User: The target is Prp, a ribosomal processing cysteine protease from Oscillospiraceae, and the binder is a nanobody.

Target sequence: MITAEFFLQGERFSGVSVRGHAGYAAYGHDVVCASVTSAVELVANGITEILKIPASVGAFENEVRIDLPDDLPVEAEQFLKALRLHLELLKQDYPENLRLTDTEV

Starting nanobody: EVQLVESGGGLVQPGRSLTLSCAASGFTFSDLWMGWYRQAPGKQRELVAAIIDDYMAYADSVKGRFTISRDNAKNSIYLQMNSLRPEDTALYYCARRDPRRGWIGSVWGQGTQVTVSS

Where do they meet?

Model: The site covers a helix carrying target E41, N45, T48 and E49, a loop around K52 and P54, and a strand from S56 to F60. All structures here are computer models, and the effects on binding are predicted from them, not measured. Numbering is sequential along each chain rather than following an antibody scheme. Each mutant is built on and compared with the reference, the best nanobody so far.

User: What happens with Y to R at position 55 plus R to G at position 97?

Model: Y55, in CDR2, rests against target K52 and P54. R97, in CDR3, hydrogen-bonds to target N45 and forms a salt bridge with E49. Predicted binding is much weaker. The mutant cannot be placed reliably, and the two effects cannot be separated here.

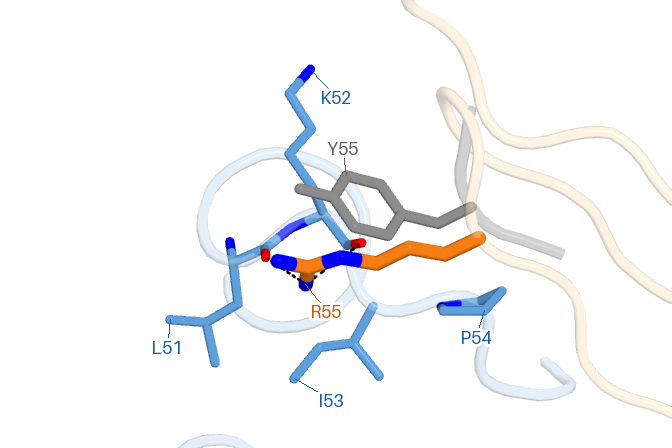
Y to R at position 55 near target K52 and P54, with the old side chain gray, the new one orange and target residues blue. These views use one predicted model apiece and draw its polar contacts as dashes; the discussion ignores those that don't recur across predictions.

User: And R to Y at position 97?

Model: This replaces only the arginine that meets target N45 and E49, and it is expected to reduce affinity sharply. The new contacts are uncertain, but a neutral ring cannot form the salt bridge, which probably matters.

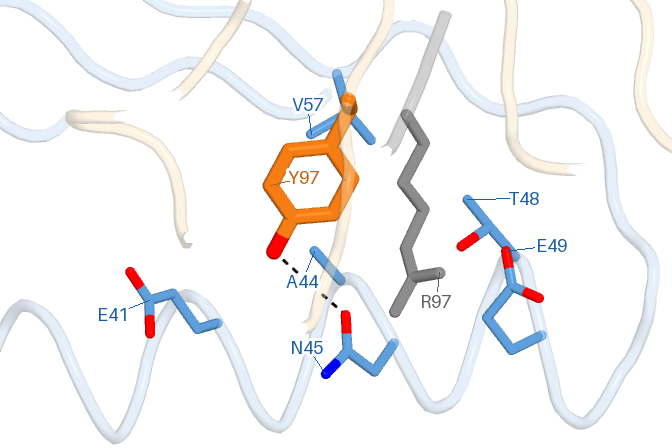
R to Y at position 97, near target N45, T48 and E49.

User: What about R to K at position 97?

Model: The residue facing target N45 and E49 stays positive. Predicted binding is weaker, with no dependable geometry. Charge alone seems insufficient: arginine's broad guanidinium group may reach both partners where lysine cannot.

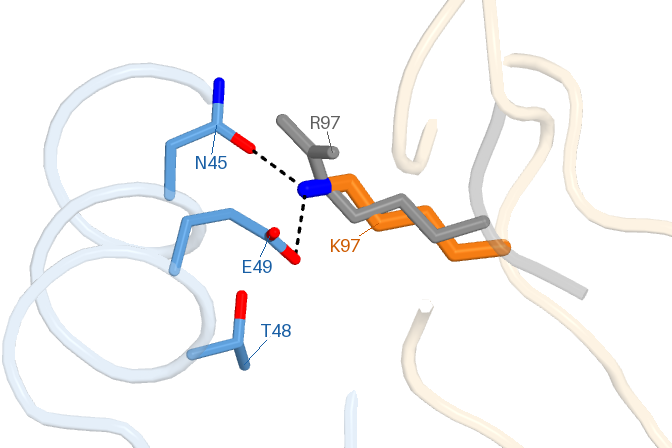
R to K at position 97, beside target N45, T48 and E49.

User: How about I to D at position 52 with G to R at position 102?

Model: I52, in CDR2, nestles among target T48, E49, K52 and P54, while G102, in CDR3, grazes target E41 and N45. The pair is expected to reduce affinity greatly. No clear arrangement emerges, though a carboxylate near target E49 or bulk in place of glycine could each be costly.

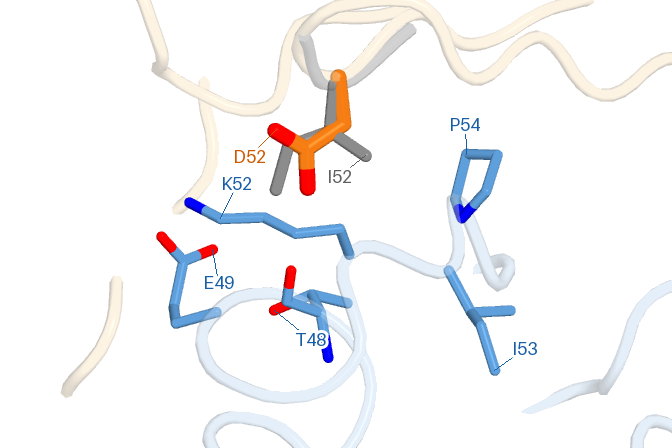
I to D at position 52, overlaid on the reference pose near target T48, E49, K52 and P54.

User: What does R to K at position 101 do?

Model: R101, in CDR3, only brushes target E41. Predicted binding is essentially unchanged, so the reference stays. Lysine is just as peripheral, which probably explains the tolerance. Elsewhere, binder A57 gains contact with target P69, while binder R45 and I104 lose theirs with target F60 and T37.

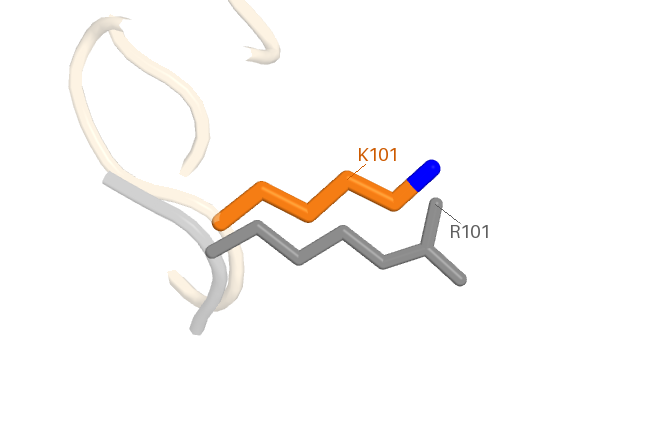
R to K at position 101, with no target residue close enough to draw.

User: And W to F at position 103 with I to F at position 104?

Model: Both are in CDR3. W103 lies against target E41, A44, T48 and V57, with its backbone hydrogen-bonded to E41, and I104 touches target T37. This mutant's predicted binding is far weaker. Its placement is unresolved, and either phenylalanine might fit poorly.

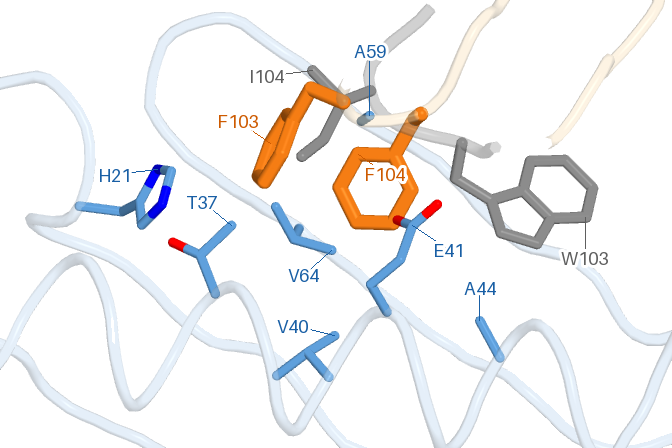
W to F at position 103 and I to F at position 104, overlaid on the reference pose near target T37, E41 and A44.

User: What of D to Q at position 53 with A to W at position 57?

Model: In CDR2, D53 forms a salt bridge with target K52, and A57 sits against target P54. Together the mutations are expected to reduce affinity. Without a trustworthy structure, lost charge pairing and crowding by tryptophan both remain possible causes.

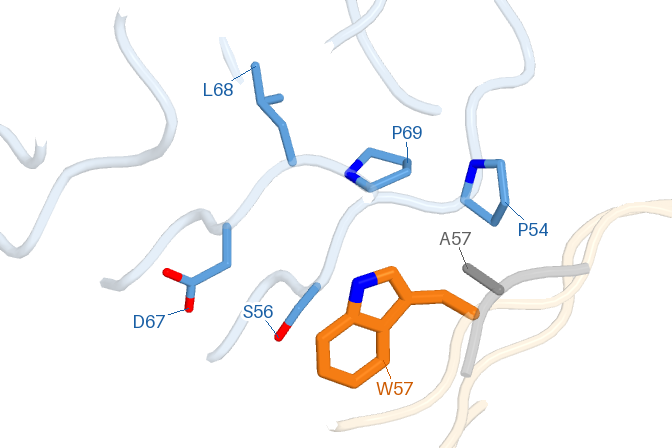
A to W at position 57, near target P54, S56 and P69.

User: What about W to F at position 103 alone?

Model: The tryptophan spans the target's helix and strand, from E41 to V57. Predicted binding is much weaker, so this mutation needs no change at position 104 to do harm. The contacts are unclear, but the smaller ring probably underfills the space.

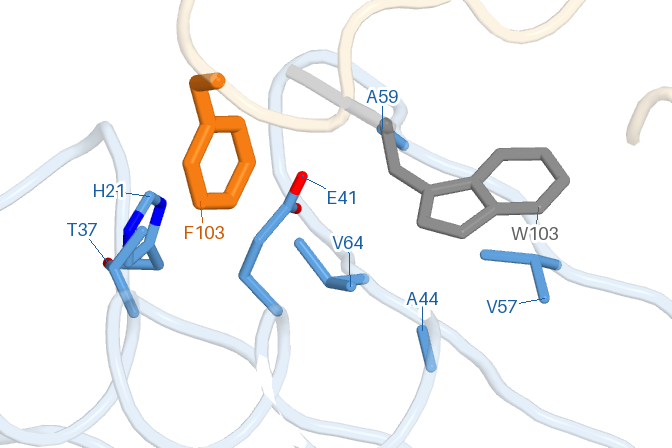
W to F at position 103, overlaid on the reference pose near target E41, A44 and V57.

User: And W to F at position 33?

Model: W33, in CDR1, leans on target T48 and hydrogen-bonds to the backbone of target A55. The swap is expected to reduce affinity. The modelled complex is uncertain, but phenylalanine lacks the indole NH that likely donates that bond.

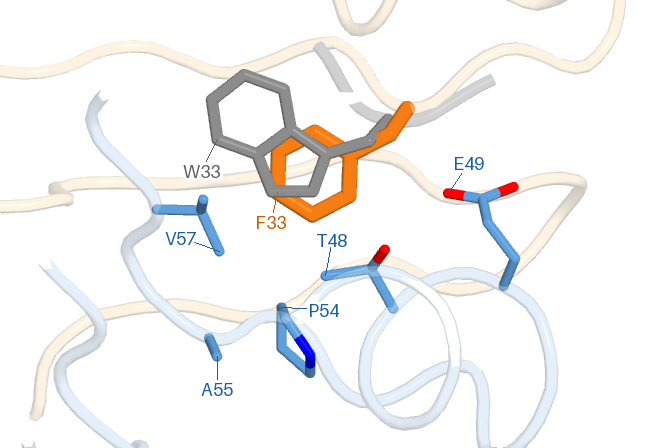
W to F at position 33, near target T48 and A55.

User: How does A to V at position 50 with A to S at position 57 fare?

Model: Both CDR2 alanines face target P54, with A50 scarcely reaching it. Predicted binding is much stronger, and this mutant becomes the reference. V50 now presses against target P54, while S57 keeps its contact and adds a hydrogen bond to that proline's backbone. Binder Y37 and W103 also gain hydrogen bonds to target S56 and N45, respectively. A snugger fit around the proline may be responsible, though neither mutation can be credited separately.

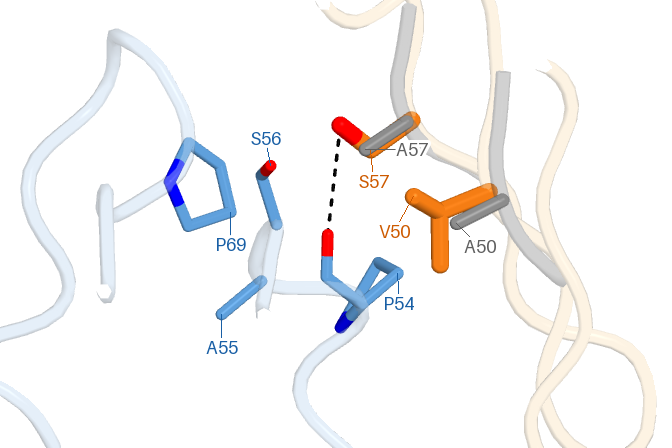
A to V at position 50 and A to S at position 57, near target P54, A55 and P69.

User: What happens with M to T at position 56 plus W to M at position 103?

Model: M56, in CDR2, skims target P54, and W103 bridges the target's helix and strand, now also bonding to N45. These mutations are expected to reduce affinity heavily. No reliable pose results, but flexible methionine is plausibly a poor substitute for a broad, rigid ring.

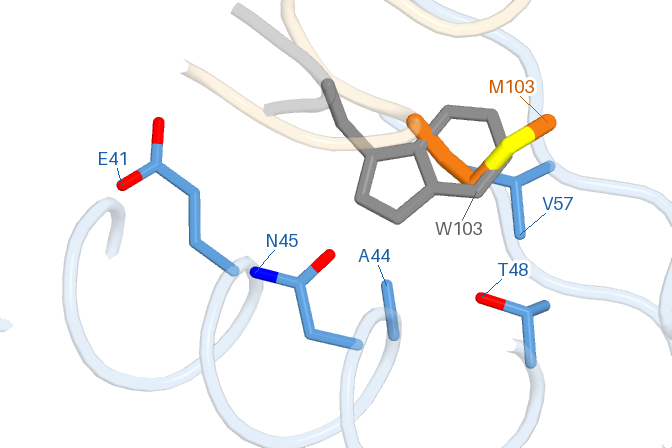
W to M at position 103, among target E41, A44, N45, T48 and V57.

User: And M to T at position 56 with W to F at position 103?

Model: The same contacts with target P54 and the helix and strand are involved. Predicted binding is far weaker, and the geometry is in doubt. Phenylalanine at 103 is damaging alone in the starting design, so it could account for this.

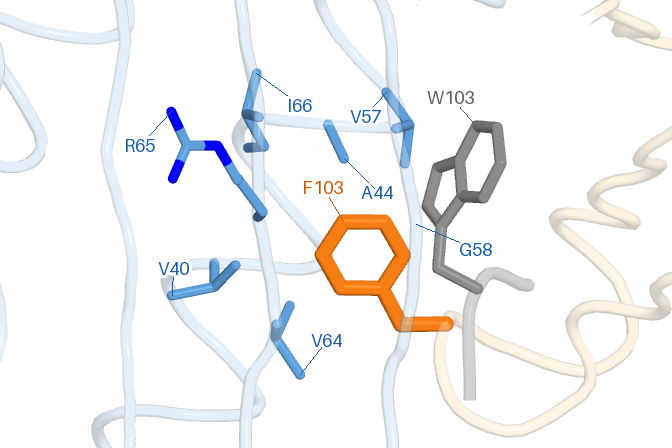
W to F at position 103, near target A44, V57 and V64.

User: What about S to V at position 57?

Model: S57 touches target P54 and bonds to its backbone. With valine, predicted binding is much weaker. Its contacts cannot be read with confidence, but it removes the hydroxyl and adds a branch where space is probably tight.

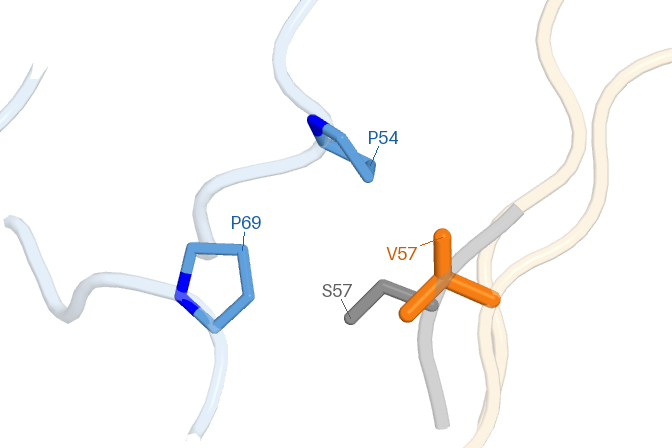
S to V at position 57, beside target P54 and P69.

User: And S to I at position 57?

Model: The same serine against target P54 gives way to a longer branched chain. This is expected to reduce affinity severely. The pose is again unsettled, and crowding is a reasonable guess.

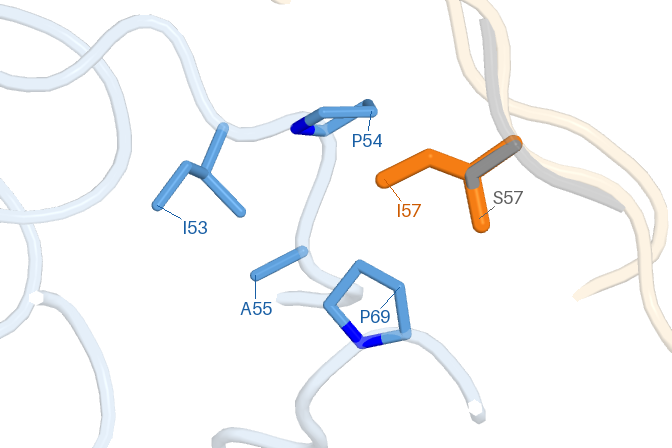
S to I at position 57, overlaid on the reference pose near target P54 and P69.

User: How about S to L at position 57 with W to T at position 103?

Model: S57 bonds to target P54, and W103 covers target E41, A44, T48 and V57. Predicted binding is far weaker. L57 touches target P54 and P69, while T103 hydrogen-bonds to target E41 and contacts V57, G58, A59 and V64. However, the nanobody shifts, and its R97 loses both packing and the salt bridge with target E49. The new contacts apparently cannot repay those lost.

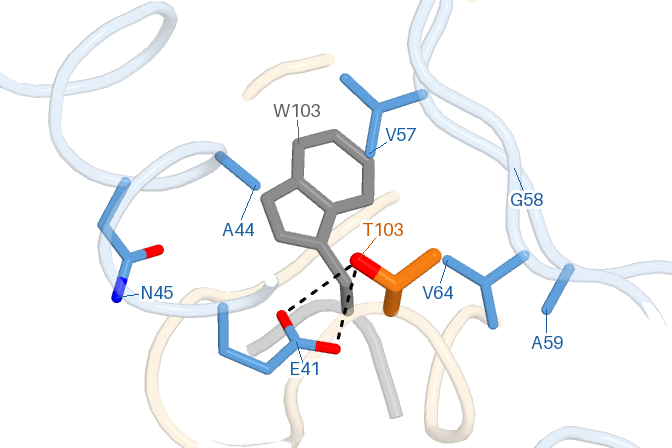
W to T at position 103, near target E41, V57, G58, A59 and V64.

User: What does G to R at position 102 do alone?

Model: G102 makes only glancing contact with target E41. Arginine is expected to reduce affinity greatly, despite that nearby negative charge. No dependable contacts explain this; perhaps CDR3 needs glycine's small size or backbone freedom next to W103.

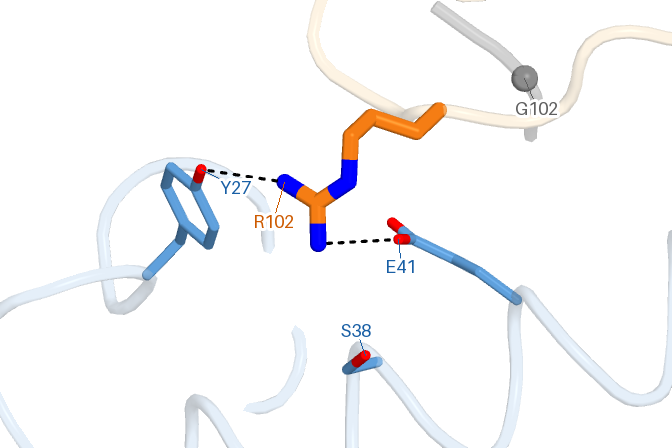
G to R at position 102, near target Y27, S38 and E41.

User: And R to S at position 97 with W to I at position 103?

Model: Both original residues grip the target helix, R97 at N45 and E49, and W103 from E41 to T48. Predicted binding is much weaker, with no well-defined complex. Removing the charge and the large ring together probably leaves too little to hold the helix.

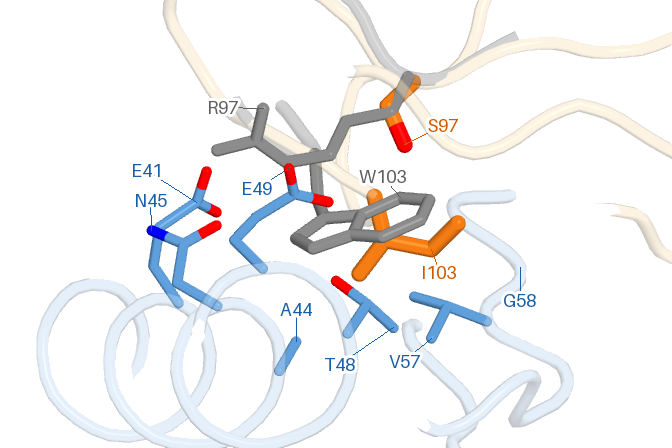
R to S at position 97 and W to I at position 103, overlaid on the reference pose near target E41, N45, E49 and V57.

User: What about Y to R at position 55 with S to A at position 57?

Model: Y55 lies on target K52 and P54, and S57 bonds to the backbone of P54. The combination is expected to enhance affinity and becomes the reference. R55 preserves the packing and adds hydrogen bonds to the backbone of target L51 and K52. A57 touches target P54 and P69, while binder D53 loses its salt bridge with target K52.

Arginine's bonds may outweigh those given up, although the mutations are not separated. R55 also appears in the first mutant, which suggests that the loss there owes more to glycine at 97, though the backgrounds differ.

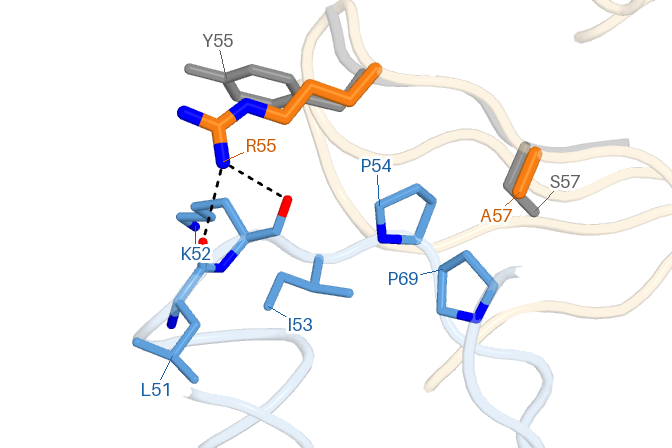
Y to R at position 55 and S to A at position 57, near target L51, K52, P54 and P69.

User: And S to Q at position 106?

Model: S106, in CDR3, hardly reaches target A59. Predicted binding is stronger, making this the reference. Q106 hydrogen-bonds to the backbone of target V57 and A59, although binder W103 loses its bond to target N45. Glutamine's longer side chain probably spans a gap that serine cannot, and its amide offers the strand both a donor and an acceptor.

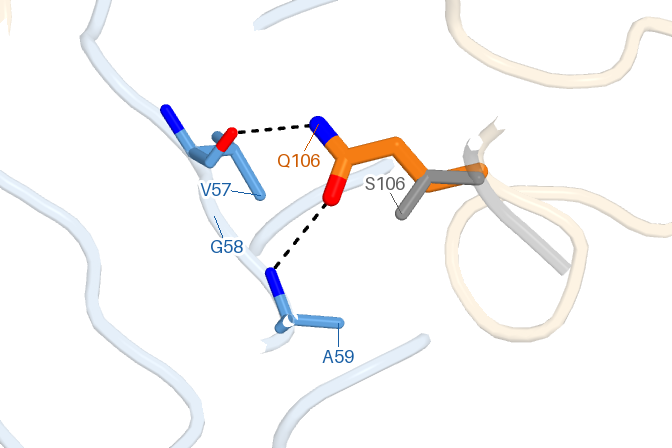
S to Q at position 106, beside target V57, G58 and A59.

User: Which design is best overall?

Model: It carries A to V at position 50, Y to R at position 55 and S to Q at position 106, with position 57 back at alanine. Its predicted binding is much stronger than the starting design's, and its interface is modelled with confidence.

Its sequence is: EVQLVESGGGLVQPGRSLTLSCAASGFTFSDLWMGWYRQAPGKQRELVAVIIDDRMAYADSVKGRFTISRDNAKNSIYLQMNSLRPEDTALYYCARRDPRRGWIGQVWGQGTQVTVSS

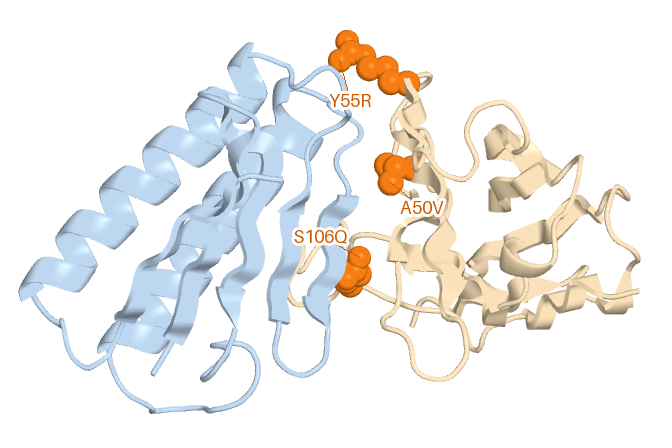
The whole final complex, with the target pale blue, the binder pale orange and side chains that differ from the start as orange spheres.

User: What does this target want from a binder?

Model: At the target's helix, the predictions favor binder W103, whose large ring reaches across to the strand, and R97, paired with target N45 and E49. Binder W33 adds packing and a bond to the backbone of target A55.

Around target P54, they favor compact hydrophobic residues, binder V50 and I52, alongside R55 bonding to the loop's backbone, though the evidence for these comes from paired mutations. Position 57 does best with alanine or serine. Along the target's strand, they favor glutamine at binder position 106 for backbone hydrogen bonds, with framework Y37, R45, L47 and W108 supplying further contacts.

They argue against branched or bulky residues at 57, arginine in place of G102, and probably an acid at 52. Even conservative swaps, phenylalanine at 33 or 103 and lysine at 97, are expected to reduce affinity.